# Shaping a minibinder against a SpoU-type methyltransferase

Our target is the tRNA/rRNA methyltransferase SpoU type domain-containing protein from Acidimicrobiaceae bacterium.

Target sequence: MPITEIENATLDDIAESGSPQGVLAKASIPEVEVHDIAQQPRVVVVDSVQDPGNIGAIVRTAAAAQFDAVVATKGSADLWSPRAIRASAGTIFALDVLGNAEMSSVLDLLLNNGHTIVAAGVDGPSELKQLRNTERMTLVVGSEAHGLAAVASQTASSYVRIPMGPNVESLNVAVAAGLIMYQMQDNSVGQ

Starting minibinder: MEYRIGVVEIIATREARRILAQPGIRLVVDPRKGSRREGRTLIFPGTIELTESDEPLEIVLTA

Folding the sequences together gives this model.
Amino acid sequence: MPITEIENATLDDIAESGSPQGVLAKASIPEVEVHDIAQQPRVVVVDSVQDPGNIGAIVRTAAAAQFDAVVATKGSADLWSPRAIRASAGTIFALDVLGNAEMSSVLDLLLNNGHTIVAAGVDGPSELKQLRNTERMTLVVGSEAHGLAAVASQTASSYVRIPMGPNVESLNVAVAAGLIMYQMQDNSVGQ
Amino acid sequence: MEYRIGVVEIIATREARRILAQPGIRLVVDPRKGSRREGRTLIFPGTIELTESDEPLEIVLTA
Repeated sequence: MPITEIENATLDDIAESGSPQGVLAKASIPEVEVHDIAQQPRVVVVDSVQDPGNIGAIVRTAAAAQFDAVVATKGSADLWSPRAIRASAGTIFALDVLGNAEMSSVLDLLLNNGHTIVAAGVDGPSELKQLRNTERMTLVVGSEAHGLAAVASQTASSYVRIPMGPNVESLNVAVAAGLIMYQMQDNSVGQ
Repeated sequence: MEYRIGVVEIIATREARRILAQPGIRLVVDPRKGSRREGRTLIFPGTIELTESDEPLEIVLTA
């Protein structure tokens, strides 16, 4: 492992928030191939989620739910930003993540690799409890303003809603994703 | 669980480098403590821990 020696004052400039023990680690962002993601049983696609806190929370929840990969489309927050990494509690290093993806290309590849596409939205005709799990499944979540209905109409095997009480119009996107991911969990394990 | 990240370089003061050269040293990276991104490189502050191992420097992610 190469170790570059540096003066204390220069290290403090680089660290910005300080490094009390005088050590910094530089890591390469893993290179992930979309073809390898498409071979995995459980994928979540995050469409146009611009808050790094929400995207990091989705990564954390995907890791906890034993999902294999998170794909973020163009217009989403940077998965590797400091705020997204913090919100993931470091779980971003535990699964495959790919940012800046083109939505139609990713979904076409996932379909060609046998994925059932599950879209989530308040107008979904199916309730979450009616979801039937398959060997390869992809969840698509995102901002309501960015055409999830179009994704559902072009690619959908299922378009699901989370039933809510009468005084609630929507859930935080990371919370909604988590509920659905746990519904999708484990059906392919042990095959 | 310990995650292995693709650390490609350590930046250290003279004093920290002397410690890191010793056996039984683990460098712990906590991603919640402020990462910095430069292109395709992430930069994390590290915490030095002693281990019972005689192995060379180990780098771990704490969760």

Every structure and binding outcome here is a prediction from a modelled interface, not a measurement.

## 1. R17K

We begin in the binder's helix with R17K. Arg17 rests against target Ile3 and forms a salt bridge with target Glu5.

The substitution is computed to be neutral, so the starting design remains our template, the best design so far. Lysine keeps the Ile3 contact but loses the salt bridge, which suggests that this pairing contributes little.

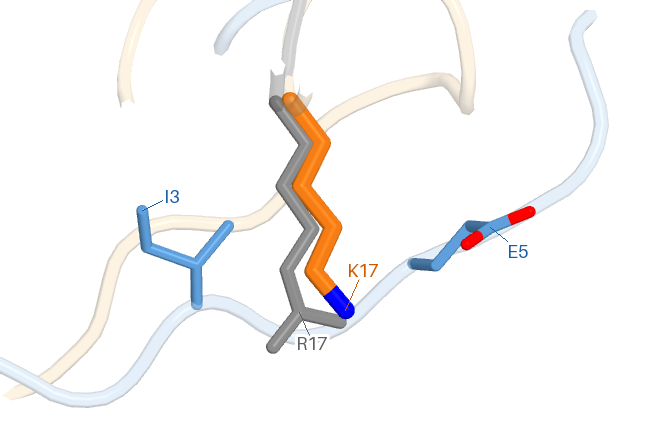
R17K beside target Ile3 and Glu5, with the old side chain gray, the new one orange and target residues blue. In every panel, a dashed line is a polar contact in that particular model; the text goes by what most predictions agree on, which may be fewer bonds.

## 2. V8T

Next comes V8T, in the binder's first strand. Val8 lies against target Lys26, and their backbones are hydrogen-bonded.

Predicted binding is about the same, and we keep valine. Threonine preserves the backbone pairing and trades the packing for a hydrogen bond to the Lys26 backbone, apparently an even exchange.

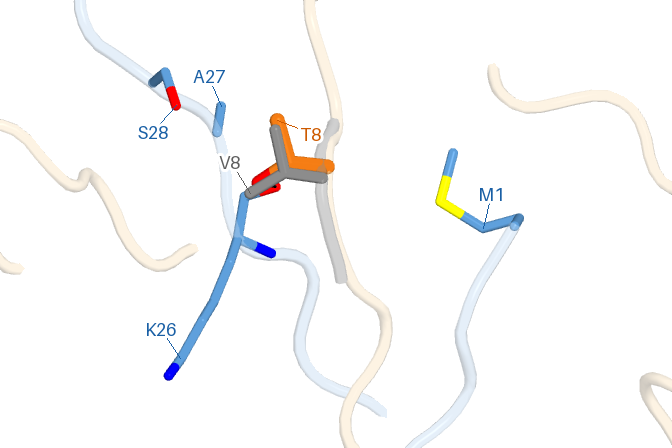
V8T with target Met1, Lys26, Ala27 and Ser28.

## 3. S35G

S35G removes a side chain from the binder's third strand, where Ser35 only grazes target Pro82 and Ile85.

The modelled interface holds steady, and the template stays. Glycine brushes the same residues, so the serine hydroxyl probably does little here.

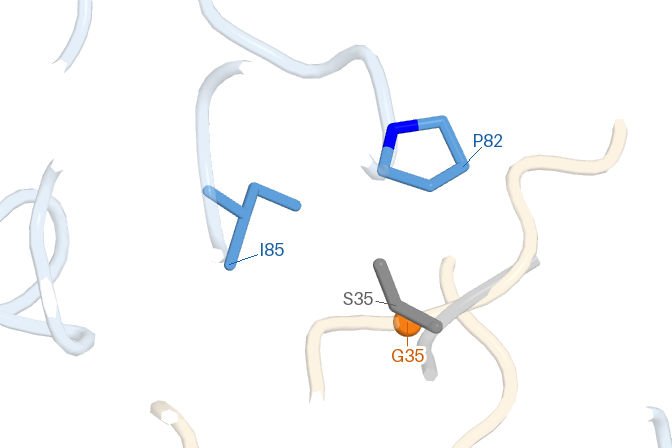
S35G near target Pro82 and Ile85.

## 4. R40K

Now consider R40K. From a binder loop, Arg40 leans on target Ile29 and hydrogen-bonds to its backbone through both main chain and side chain.

This candidate is computed to be comparable to the template and is set aside. Lysine retains only the backbone pairing with Ile29 but adds a salt bridge to target Glu31, which may offset the losses.

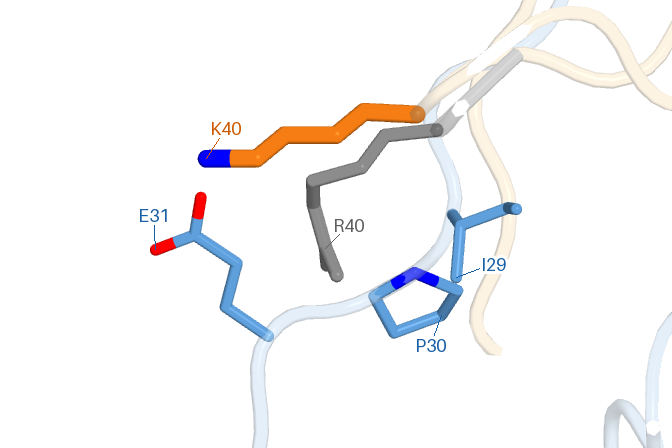
R40K alongside target Ile29, Pro30 and Glu31.

## 5. I11Y

Back in the first strand, we have I11Y. Binder Ile11 touches target Ile6 and Lys26 and pairs its backbone with target Leu24.

The substitution is predicted to weaken binding, so isoleucine stays. Tyrosine keeps those contacts and adds packing against target Thr4 and Leu24. Nearby, however, binder Val7 leaves target Met1 and Ala25 for Ser28, and binder Val8 loses its backbone bond to Lys26. The ring may be too bulky to fit well, even though it touches more of the target.

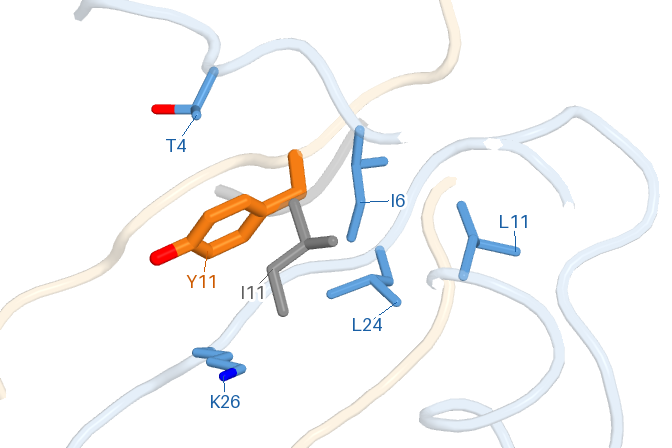
I11Y among target Thr4, Ile6, Leu11, Leu24 and Lys26.

## 6. G34V

G34V adds a side chain to a binder loop where Gly34 makes only glancing contact with target Arg86.

The modelled interface improves, and this candidate becomes the template. Valine settles against Pro82 and Ile85 in a target helix, and covering that nonpolar patch is the likely benefit. Other contacts shift too: binder Arg4 meets target Ala94, while binder Pro31 leaves target Gly90.

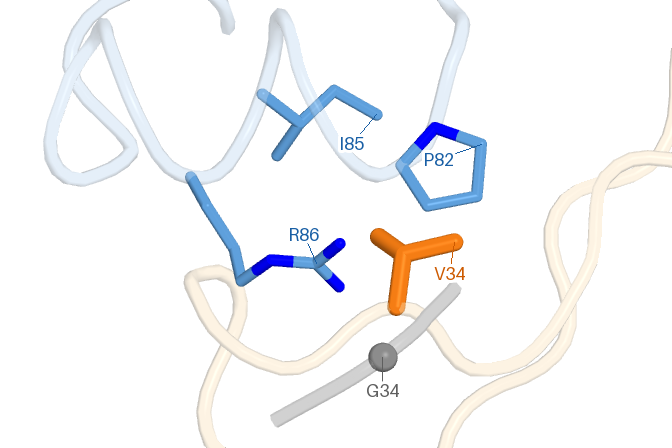
G34V with target Pro82, Ile85 and Arg86.

## 7. I48K

I48K takes us to the fifth strand. Binder Ile48 sits against target Gln21 and Val23, with a hydrogen bond from its backbone to Gln21.

This substitution is computed to be unfavorable and is dropped. Lysine still touches Val23 and adds hydrogen bonds to Gln21, but loses the packing against it. Those bonds probably fail to repay the cost of putting a charge where a branched hydrophobic group fits.

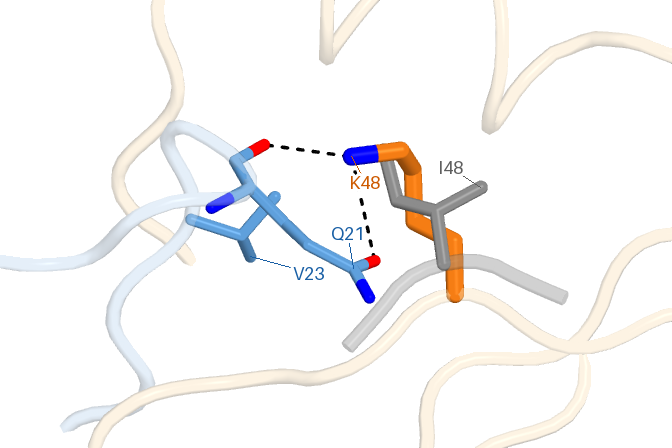
I48K beside target Gln21 and Val23.

## 8. L50P

Further along that strand is L50P. Binder Leu50 has no consistent contact with the target.

Predicted binding hardly moves, and leucine stays. Proline finds no lasting partner either. It often disrupts strands by removing a backbone hydrogen-bond donor, so a neutral interface prediction should not reassure us about folding.

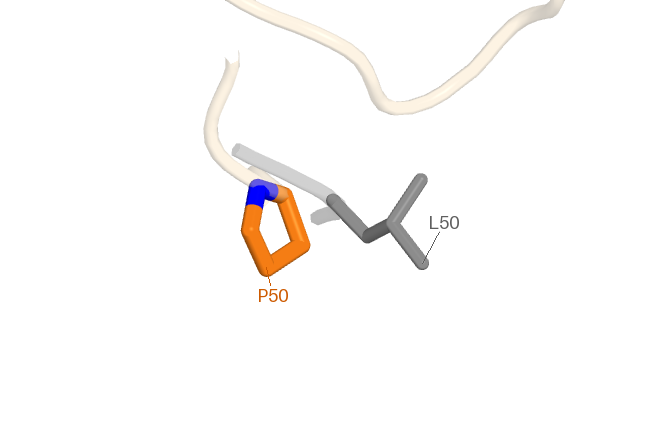
L50P, with no target residue close enough to draw.

## 9. R40D

What about reversing a charge, with R40D? In the current template, binder Arg40 rests on target Ile29 and hydrogen-bonds to the backbones of target Ile29 and Pro30.

The computed effect is neutral, leaving the template as it is. Aspartate keeps only the main-chain pairing with Ile29. Arginine, lysine and aspartate all share that bond, which suggests that the backbone matters more here than the charge.

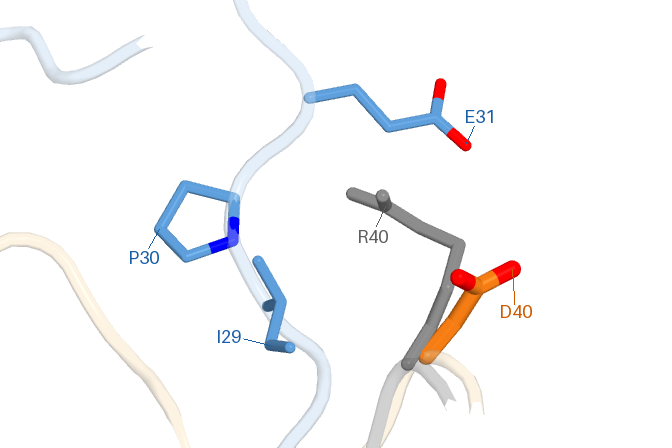
R40D alongside target Ile29, Pro30 and Glu31.

## 10. E2G

E2G lies in the binder's N-terminal loop, where Glu2 just skims target Phe93 and Ala94.

The modelled interface is neither better nor worse, so we retain glutamate. Glycine keeps only a faint contact with Phe93. This position seems too peripheral to matter much.

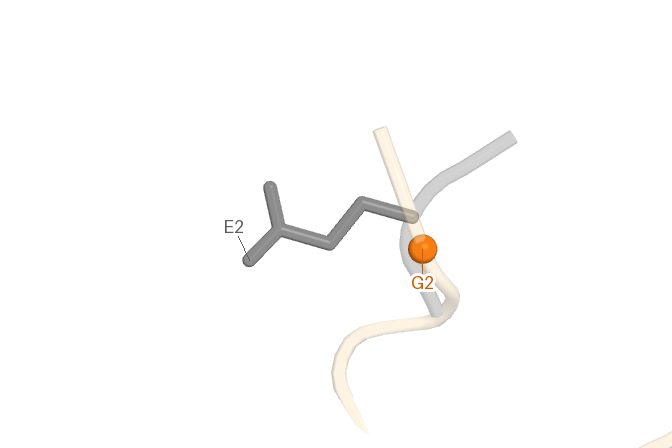
E2G, with no target residue near enough to show.

## 11. P31L

With P31L we return to the binder loop that holds Val34. In the template, Pro31 lies against target Phe93.

The substitution is predicted to strengthen binding, and we carry it forward with G34V. Leucine touches the same Phe93, while binder Val29 gains contact with target Ala25 and binder Arg40 forms a salt bridge with target Glu31. Leucine may fit the aromatic ring better, or removing proline may let the loop relax. The contacts cannot separate these explanations.

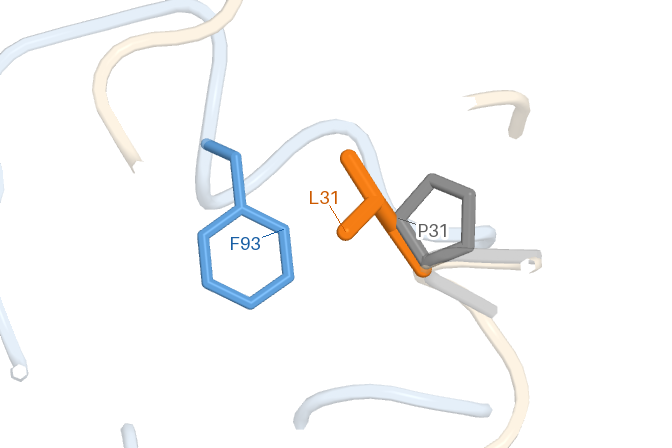
P31L next to target Phe93.

## 12. R32K

Next door is R32K. Binder Arg32 rests against target Ala89.

This candidate is computed to be on a par with the template, and arginine remains. Lysine makes the same contact, presumably because either residue can offer a hydrocarbon stem to the small alanine.

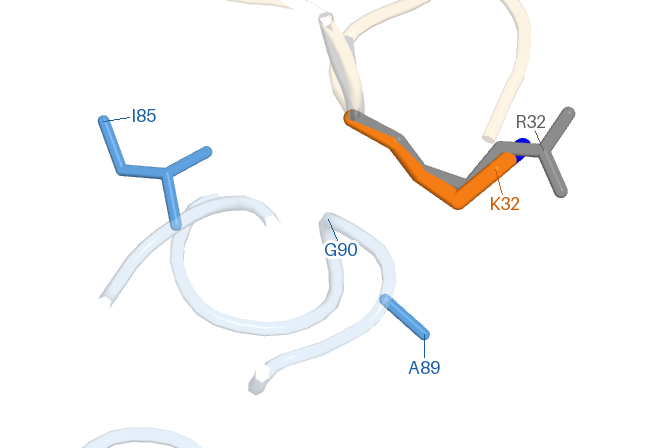
R32K near target Ile85, Ala89 and Gly90.

## 13. L27Y

L27Y sits in the binder's second strand, where Leu27 meets target Val23.

The modelled interface deteriorates, so we keep leucine. Tyrosine touches target Val23 and Leu24 and hydrogen-bonds to the backbone of target Ala25. As with I11Y, binder Val7 loses its packing and Val8 its backbone bond to target Lys26. A plausible reading is that a large ring with a polar tip fits this aliphatic site poorly.

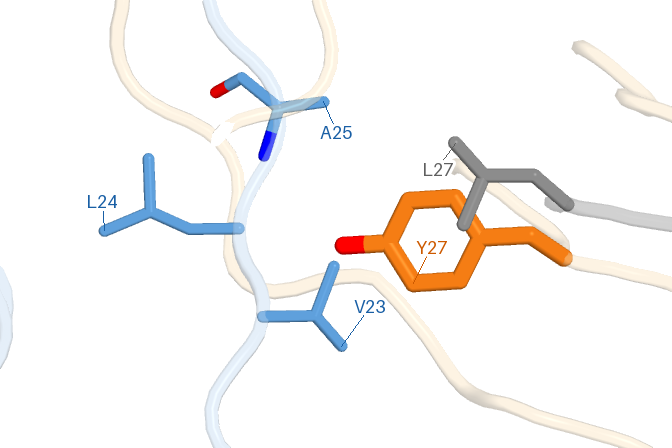
L27Y with target Val23, Leu24 and Ala25.

## 14. F44M

In the fourth strand we try F44M. Binder Phe44 pairs its backbone with target Ala25 and sets its ring against target Phe93.

Binding is predicted to stay much the same, and the template stands. Methionine keeps the backbone bond but loses Phe93, perhaps tolerably because other binder residues cover that ring. The same losses at binder Val7 and Val8 appear here, so they alone cannot explain the I11Y and L27Y outcomes.

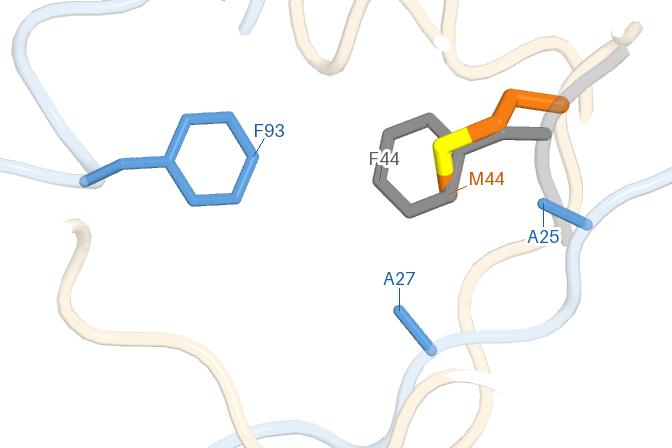
F44M among target Ala25, Ala27 and Phe93.

## 15. I10Y

I10Y brings us back to the first strand. Binder Ile10 contacts target Met1 and Ile3 and makes backbone hydrogen bonds with target Pro2 and Thr4.

The substitution is computed to be neutral and is not kept. Tyrosine adds contact with target Ala25 but loses the Pro2 bond, and binder Val7 and Val8 rearrange again. There may be more room for a ring beside the target's N-terminus.

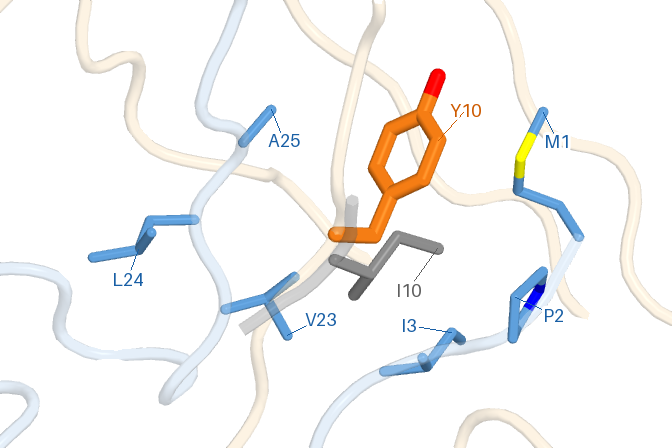
I10Y with target Met1, Pro2, Ile3, Val23, Leu24 and Ala25.

## What this target wants

The best design in the series carries G34V and P31L, and its modelled interface is confident and far better than the starting one.

Final sequence: MEYRIGVVEIIATREARRILAQPGIRLVVDLRKVSRREGRTLIFPGTIELTESDEPLEIVLTA

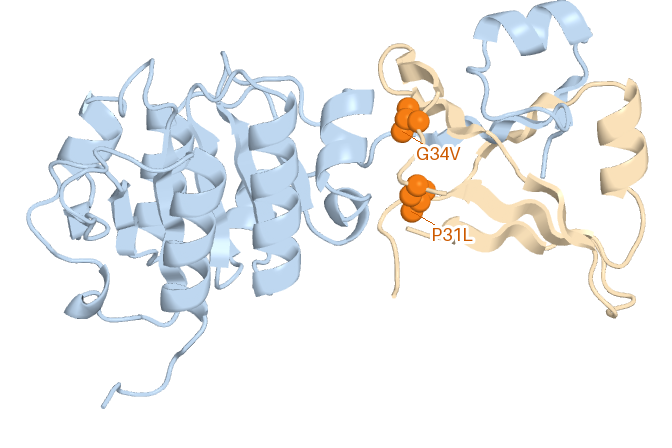
The final complex, with the target pale blue, the binder pale orange and the substituted Leu31 and Val34 side chains as orange spheres.

So what do the predictions favor? First, a framework of backbone pairing. Binder residues 8 to 12 bond to target Pro2, Thr4, Ile6, Leu24 and Lys26, while binder positions 40, 42, 44 and 46 follow the target from Ile29 to Val23.

Second, they favor aliphatic side chains on the target's nonpolar patches. That means binder Leu31 on Phe93, Val34 on Pro82 and Ile85, Ile11 against Ile6, and Leu27 and Ile48 on Val23.

The charged replacements tried at binder positions 17, 32 and 40 bring no predicted gain. The models disfavor tyrosine at 11 or 27 and lysine at 48, although each adds contacts. At those sites, they favor a branched hydrophobic side chain of moderate size.